Scientist: A helix-borne tryptophan with acidic neighbours marks this site on the specificity determinant of a Streptococcus suis type I restriction-modification system. The binder is a nanobody, numbered sequentially rather than by an antibody scheme.

The target is MMPKEVKKYKLLEVCELVAGAQATKSETGIFPIYGAGVNPTGMSDSSNCPAGSIRLTRKGTVGNVYLHVEPFWAEDACFIVEPKEVIDKMYLFHWLLMKQKELAACAEGTIMPGLSLHRLSHLEIEVPDMEYQKQAVALLEEILDRSEWFIQSIPVEIDLLQRKTQGYLEDYINKLKNTHNLGG

The starting design is QVQLVESGGGLVQPGGSLRLSCAASGSLSGYSVTGWYRQAPGKQRELVAHIRVNGRARYADSVKGRFTISRDNAKNTVYLQMNSLKPEDTAVYYCNERVRVYGGGGLRYSEKYQSWGQGTQVTVSS

Predicted structure:
Amino acid sequence: MMPKEVKKYKLLEVCELVAGAQATKSETGIFPIYGAGVNPTGMSDSSNCPAGSIRLTRKGTVGNVYLHVEPFWAEDACFIVEPKEVIDKMYLFHWLLMKQKELAACAEGTIMPGLSLHRLSHLEIEVPDMEYQKQAVALLEEILDRSEWFIQSIPVEIDLLQRKTQGYLEDYINKLKNTHNLGG
Amino acid sequence: QVQLVESGGGLVQPGGSLRLSCAASGSLSGYSVTGWYRQAPGKQRELVAHIRVNGRARYADSVKGRFTISRDNAKNTVYLQMNSLKPEDTAVYYCNERVRVYGGGGLRYSEKYQSWGQGTQVTVSS
């Protein structure tokens, strides 16, 4: 299926980056607090991000992208990525996930690396029409579903299979980019 | 964490039908994959079918054409309709929910977002 149109944007033309805020930890809080790491650093009585939020790490460990499945509190060590109307959230998320190396390369500083908005502003994303974006996301999710079925059917060495599956997905996406069918 | 409760197991004659239910205690994530597994005595647990929130389903070859997995998002419930049951379908059936977690180096599962039900016995016997 061919897209009806494809436009090239600067990344920051299609989304906003909203900095997190310092959290107040609570022993009885139910909302996990996230900074630059994969694991929460504590719990909060309140959240500032709903489920479905995209977190991009901005200080310390730079350029990692996470999709959150429950509400949480985002700390200042991260940005929340908010898509604009031109781009589907999941299309943008998958693009960011594939570009984590390029995002990490936008870091400046050696002792406390920080995501440089100047460097980030040079990243470009090709954005097809919305119908095609949703079709591309659906195709990607089908590939992931097939891979997950295989992994779940062979319980031994699941971690090794997950690494191989990620490699397969990356190779498939690169093939799509080389044929100029998808933005990104 | 979401809690999962299975129901609908029982004793049935060959050729009969049963419908298993997996009720979730809360709203399922849009990124969840809900599956049915089964384990017969002395055998390893095997994946039977799974379904995504958007309704896309997959089946093990041994049950294709006989079993149908479906979901009712309003009730946070996933069903397994089992028709044309055979003695080899005898097992404890388990509901599982996994939530695909992305980031920090790729696709992964988190123990926080995986839940298992208690299991329900299905016995196919004359």

Colleague: That is the target's Trp149, which meets the binder's Leu47, His50 and Arg58. Nearby, binder arginines pair with the target's Glu142, Asp145 and Glu148. Every structure and effect on binding here comes from computation, not experiment.

Scientist: Is the Y113W variant, edited in CDR3, a stronger binder?

Colleague: No, it is predicted to be weaker. The binder's Tyr113 only grazes the target's Glu70. With tryptophan there is no reliable placement of the binder, so contacts cannot explain the loss. The starting design remains the running best.

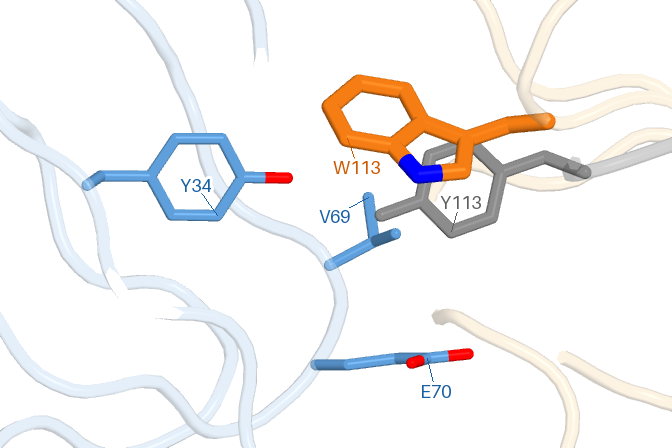
Y113W, with the old side chain gray, the new one orange, and target Tyr34, Val69 and Glu70 blue. Dashes in these pictures mark polar contacts in a single prediction; some don't hold up in repeat predictions, and the text doesn't count them.

Scientist: Would R98H, also in CDR3, be worth keeping?

Colleague: No, predicted binding declines sharply. The binder's Arg98 rests against the target's Gln152, while the histidine variant's pose is uncertain. Histidine is shorter and mostly neutral, which may suit this acidic helix poorly.

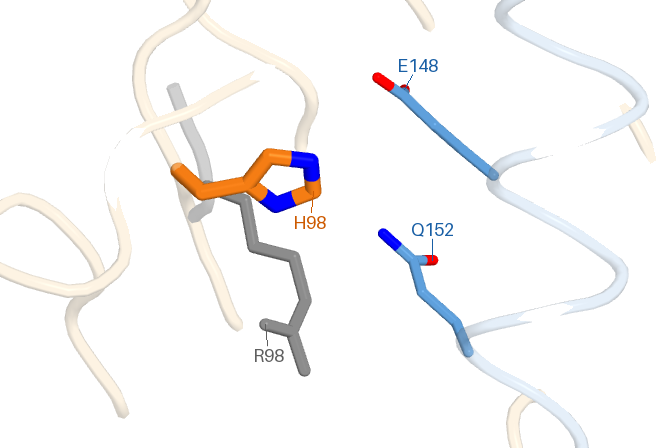
R98H laid onto the earlier design's pose, beside target Glu148 and Gln152.

Scientist: Does G30E, in CDR1, strengthen the binder's hold?

Colleague: Yes, it strengthens predicted binding and joins the running best. Neither glycine nor glutamate keeps a steady contact here. Elsewhere, the binder's Arg98 gains a hydrogen bond to target Gln152, and its Tyr109 gains one to target Glu148, so the benefit may be indirect.

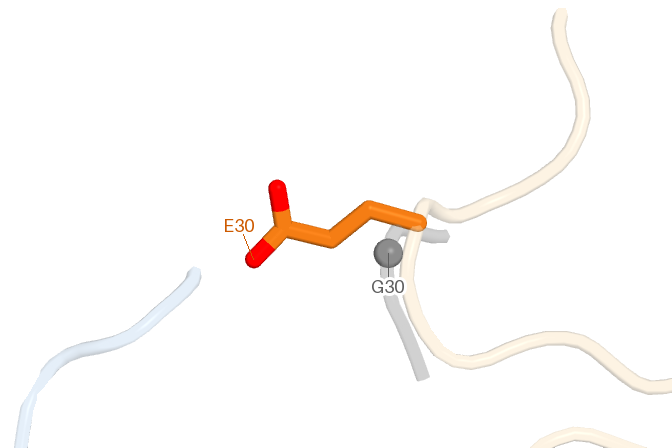
G30E, with no target residue close enough to draw.

Scientist: What do G104P and Y109F, both in CDR3, do to the strength of the complex?

Colleague: They strengthen it in the model, and both carry forward. Proline, which has no backbone NH, trades glycine's backbone hydrogen bond with target Val65 for packing against target Asn64 and Tyr66, and may stiffen the loop. Without the hydroxyl, binder position 109 loses its hydrogen bond to target Glu148, and the ring lies against Gln152 instead. The binder's Lys112 and Tyr113 also gain polar contacts with target Glu70. Neither edit can take the credit alone.

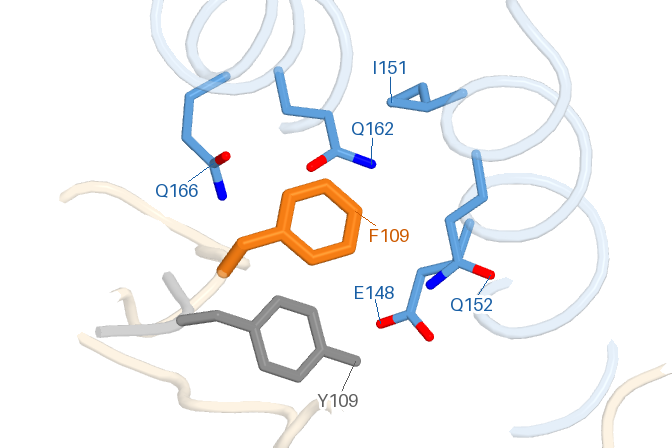
Y109F among target Glu148, Ile151, Gln152, Gln162 and Gln166.

Scientist: Do F109V and Y113F reduce how well the binder holds on?

Colleague: No, the predicted hold becomes firmer, and both are kept. The binder's smaller Val109 only brushes target Glu148 and Gln152. Its Phe113 loses tyrosine's hydrogen bond to target Glu70 but still lies against Val69 and Glu70, suggesting that the hydroxyl is dispensable. The binder's framework Tyr37 also gains a hydrogen bond to target Gln152. Which edit helps is unresolved.

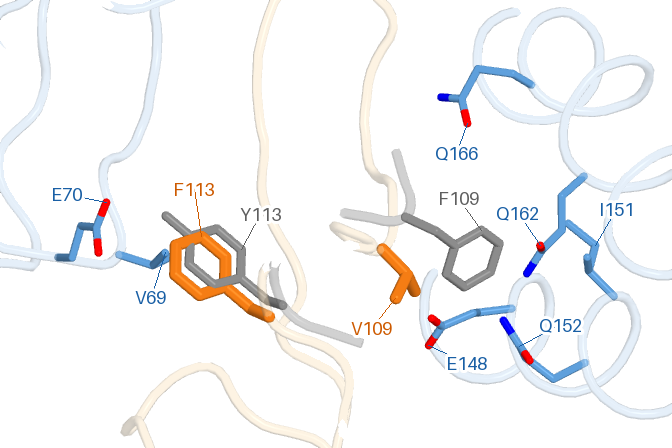
F109V and Y113F, with target residues including Val69, Glu70, Glu148 and Gln152.

Scientist: Is the S29N variant, in CDR1, a stronger binder?

Colleague: No, it is computed to be weaker. Serine skims target Val69, whereas asparagine presses against it and hydrogen-bonds to its backbone. But amid other rearrangements, the binder's Arg52 loses its salt bridge to target Glu142, and its Tyr102 loses a backbone hydrogen bond with target Leu67. Those losses may outweigh the local gain.

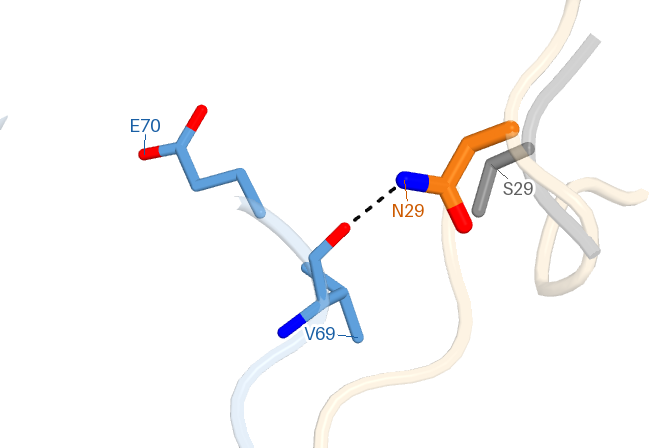
S29N beside target Val69 and Glu70.

Scientist: If Y59I were adopted in CDR2, would it be worth keeping?

Colleague: No, predicted binding declines. Both side chains make only glancing contact with target Trp149, which explains little. The cost may lie with the binder's Arg52, which loses its salt bridges to target Glu142 and Asp145, although binder Arg100 gains one to target Glu141.

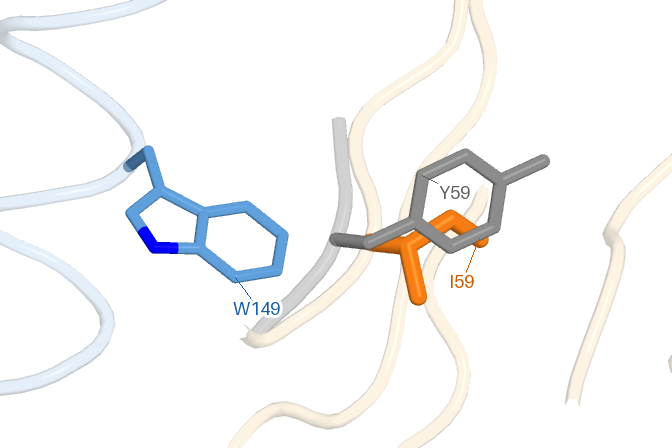
Y59I beside target Trp149.

Scientist: Do R58K in CDR2 and R98K in CDR3 strengthen the hold?

Colleague: No, predicted binding gets much weaker. In the running best, Arg58 forms salt bridges with target Glu142 and Asp145 and lies against Arg146 and Trp149, while binder Arg98 pairs with target Glu148. The lysine variant has no dependable pose. Since charge is preserved, arginine's reach or its flat, hydrogen-bonding tip probably matters at one or both positions.

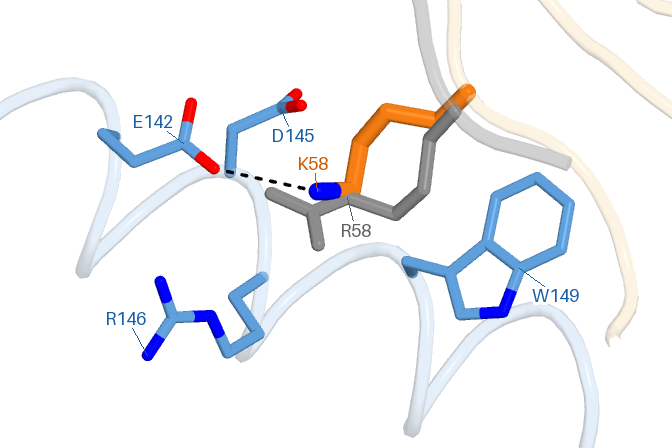
R58K with target Glu142, Asp145, Arg146 and Trp149.

Scientist: What does R100K, in CDR3, do to the complex?

Colleague: It greatly weakens it in the model. Lysine keeps the salt bridges to target Asp145 and Glu148 but loses the packing against Asp145. The binder moves, and its Tyr37 and Arg52 lose contacts too. This single edit suggests that arginine's shape helps seat the binder in a way that charge alone cannot.

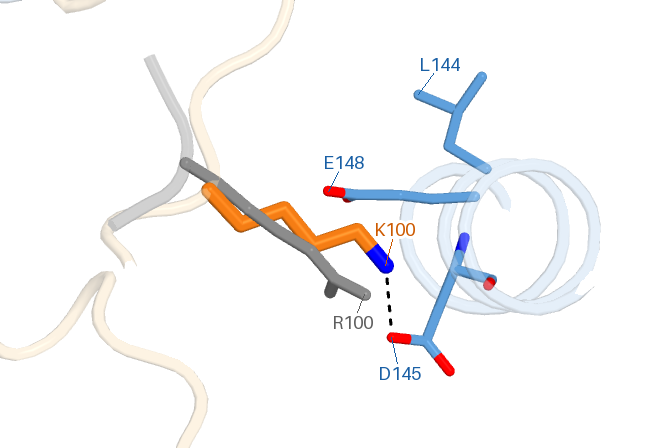
R100K with target Leu144, Asp145 and Glu148.

Scientist: Do P104G and V109F loosen the hold?

Colleague: Yes, the predicted hold is much reduced. Glycine recovers the backbone hydrogen bond with target Val65 but gives up proline's packing against Asn64 and Tyr66. Phenylalanine settles against target Glu148, which loses its salt bridge with binder Arg98. A floppier loop or an intruding ring could be responsible; this step does not separate them.

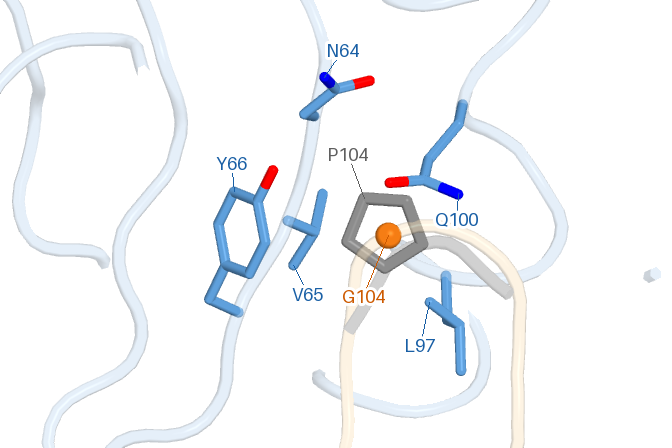
P104G with target Asn64, Val65, Tyr66, Leu97 and Gln100.

Scientist: Is the R98F variant a stronger binder?

Colleague: No, it is predicted to be far weaker. Phenylalanine lies against target Glu148 and Gln152 but cannot replace arginine's salt bridge to Glu148. The binder repositions, and its Arg52, Arg100 and Tyr102 each lose a contact. Nonpolar bulk seems a poor substitute beside this acid.

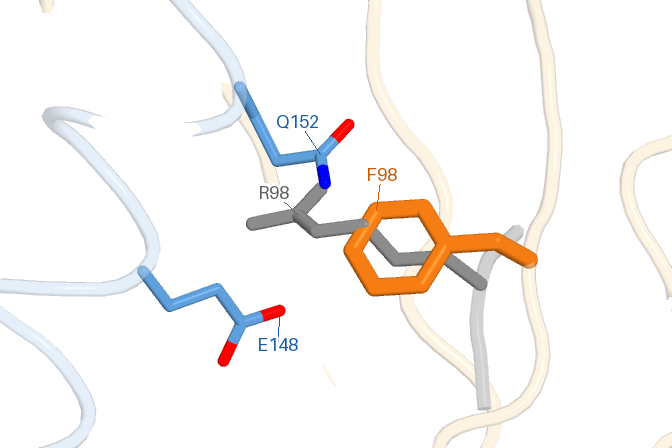
R98F beside target Glu148 and Gln152.

Scientist: Would V101Q and R108Y, both in CDR3, be worth keeping?

Colleague: Yes, predicted binding improves, and this becomes the running best. Glutamine rests against target Val69, as valine does. The binder's Arg108 grazes target Val38 and Gln166, while tyrosine has no lasting contact. These contacts do not explain the gain or show which edit supplies it.

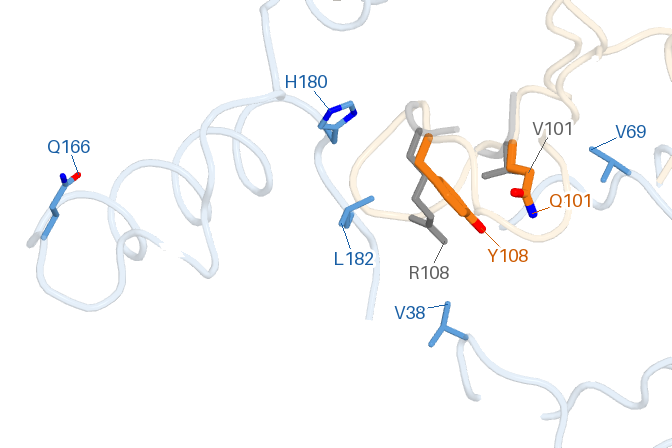
R108Y and V101Q, with target residues including Val38, Val69 and Gln166.

Scientist: Do R100K and Y108S together strengthen the hold?

Colleague: No, computed binding gets far weaker. The binder shifts, and its Lys100 merely brushes target Val69 and Glu148, without arginine's salt bridges to Asp145 and Glu148. Serine adds only a faint touch on target Glu148, where tyrosine has no steady partner. R100K is damaging alone, so it is the likelier cause.

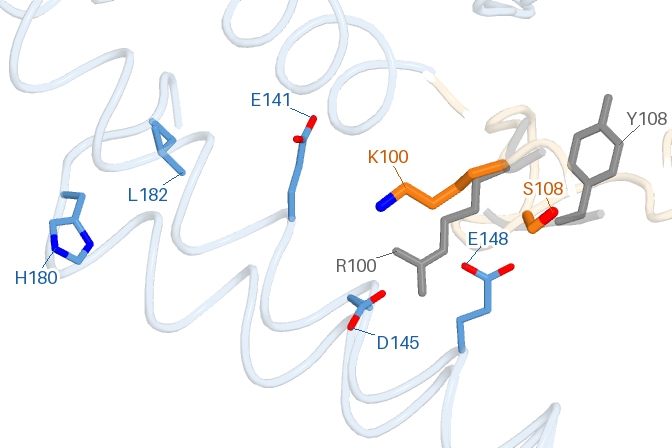
R100K and Y108S, with target residues including Glu141, Asp145 and Glu148.

Scientist: What do R98T and R100N do to the strength of the complex?

Colleague: They are predicted to weaken it severely. Both binder arginines pair with target Glu148, and Arg100 also with target Asp145. In the altered pose, threonine scarcely reaches target Gln152, and asparagine offers just a hydrogen bond to Glu148. Short, neutral side chains apparently cannot stand in for those salt bridges.

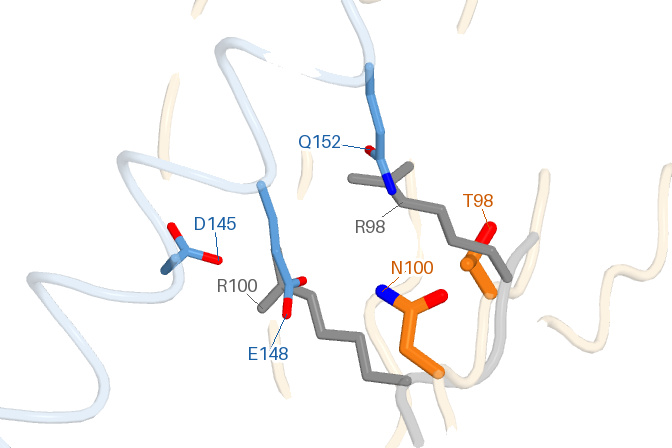
R100N and R98T with target Asp145, Glu148 and Gln152.

Scientist: Do Y102H and F113L, both in CDR3, reduce the hold?

Colleague: Yes, the modelled hold drops steeply. The binder's Tyr102 nestles against target Leu67, Phe93, His94 and Leu144. Histidine keeps the backbone hydrogen bond with Leu67 but packs only against Phe93. Leucine barely reaches target Val69 and Glu70, which phenylalanine covers. Both edits shed packing, so either or both may be responsible.

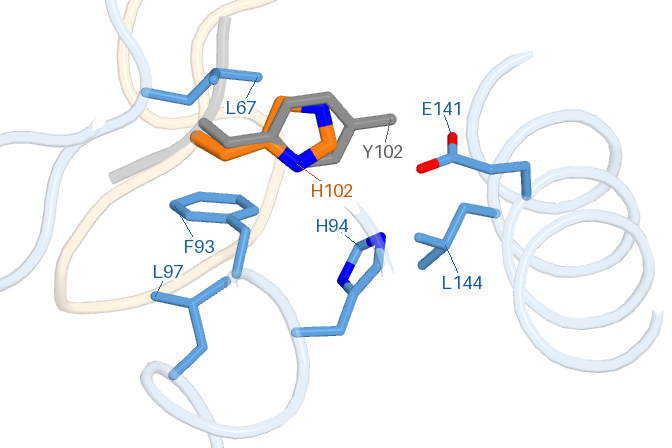
Y102H with target residues including Leu67, Phe93, His94 and Leu144.

Scientist: Is the variant with R98T and V99F, in CDR3, a stronger binder?

Colleague: No, it is expected to be much weaker. Threonine loses arginine's contacts with target Glu148 and Gln152, while phenylalanine meets target Val69 just as valine does. The binder moves, and its Gln101 and Tyr102 lose packing against target Val69 and Leu67, respectively. Losing Arg98 is a plausible cause given earlier steps, though V99F is never tested alone.

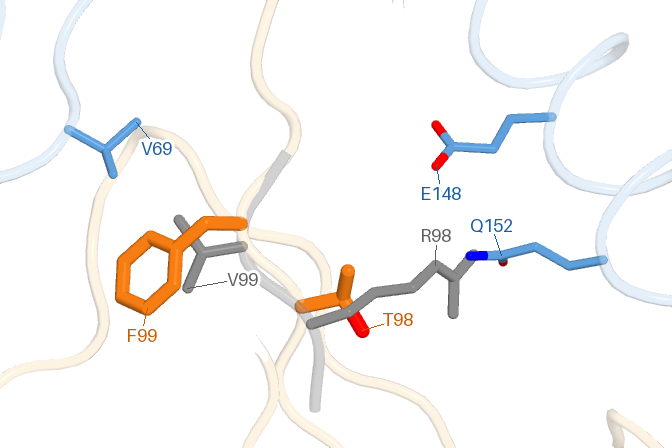
R98T and V99F with target Val69, Glu148 and Gln152.

Scientist: Which design comes out best overall?

Colleague: The one carrying G30E, V101Q, G104P, R108Y, Y109V and Y113F. It is predicted to bind far better than the start, with a confidently modelled interface.

Its sequence is QVQLVESGGGLVQPGGSLRLSCAASGSLSEYSVTGWYRQAPGKQRELVAHIRVNGRARYADSVKGRFTISRDNAKNTVYLQMNSLKPEDTAVYYCNERVRQYGPGGLYVSEKFQSWGQGTQVTVSS

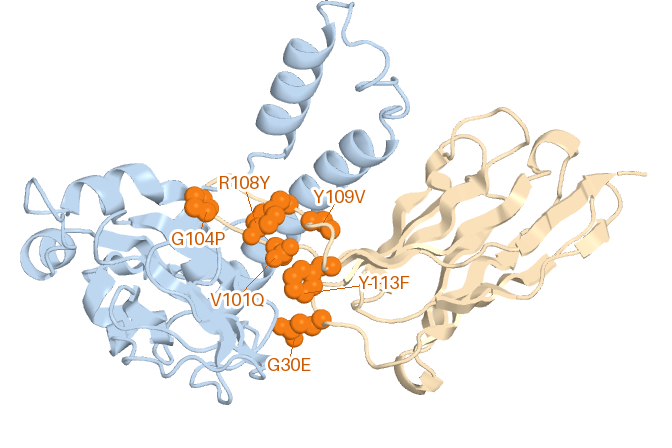
The final complex, with the target pale blue, the binder pale orange, and side chains that differ from the start as orange spheres.

Scientist: So what does this target want from a binder?

Colleague: The predictions favor arginines facing the target's Glu142, Asp145 and Glu148. Binder positions 52, 56, 58, 98 and 100 supply them, with the clearest evidence at 98 and 100. Alongside, the binder's Leu47, His50 and Arg58 cover target Trp149, and its Tyr37 hydrogen-bonds to target Gln152.

Beside that helix, they favor close packing: the binder's Tyr102 in the largely hydrophobic patch around target Phe93, its Phe113 against target Val69, and its Pro104 against target Tyr66, with a small valine at binder position 109. Those preferences rest on paired edits, so they are less certain.

They disfavor replacing binder Arg98, swapping binder Arg100 even for lysine, putting tryptophan at 113, and adding contacts at the rim at the expense of central salt bridges.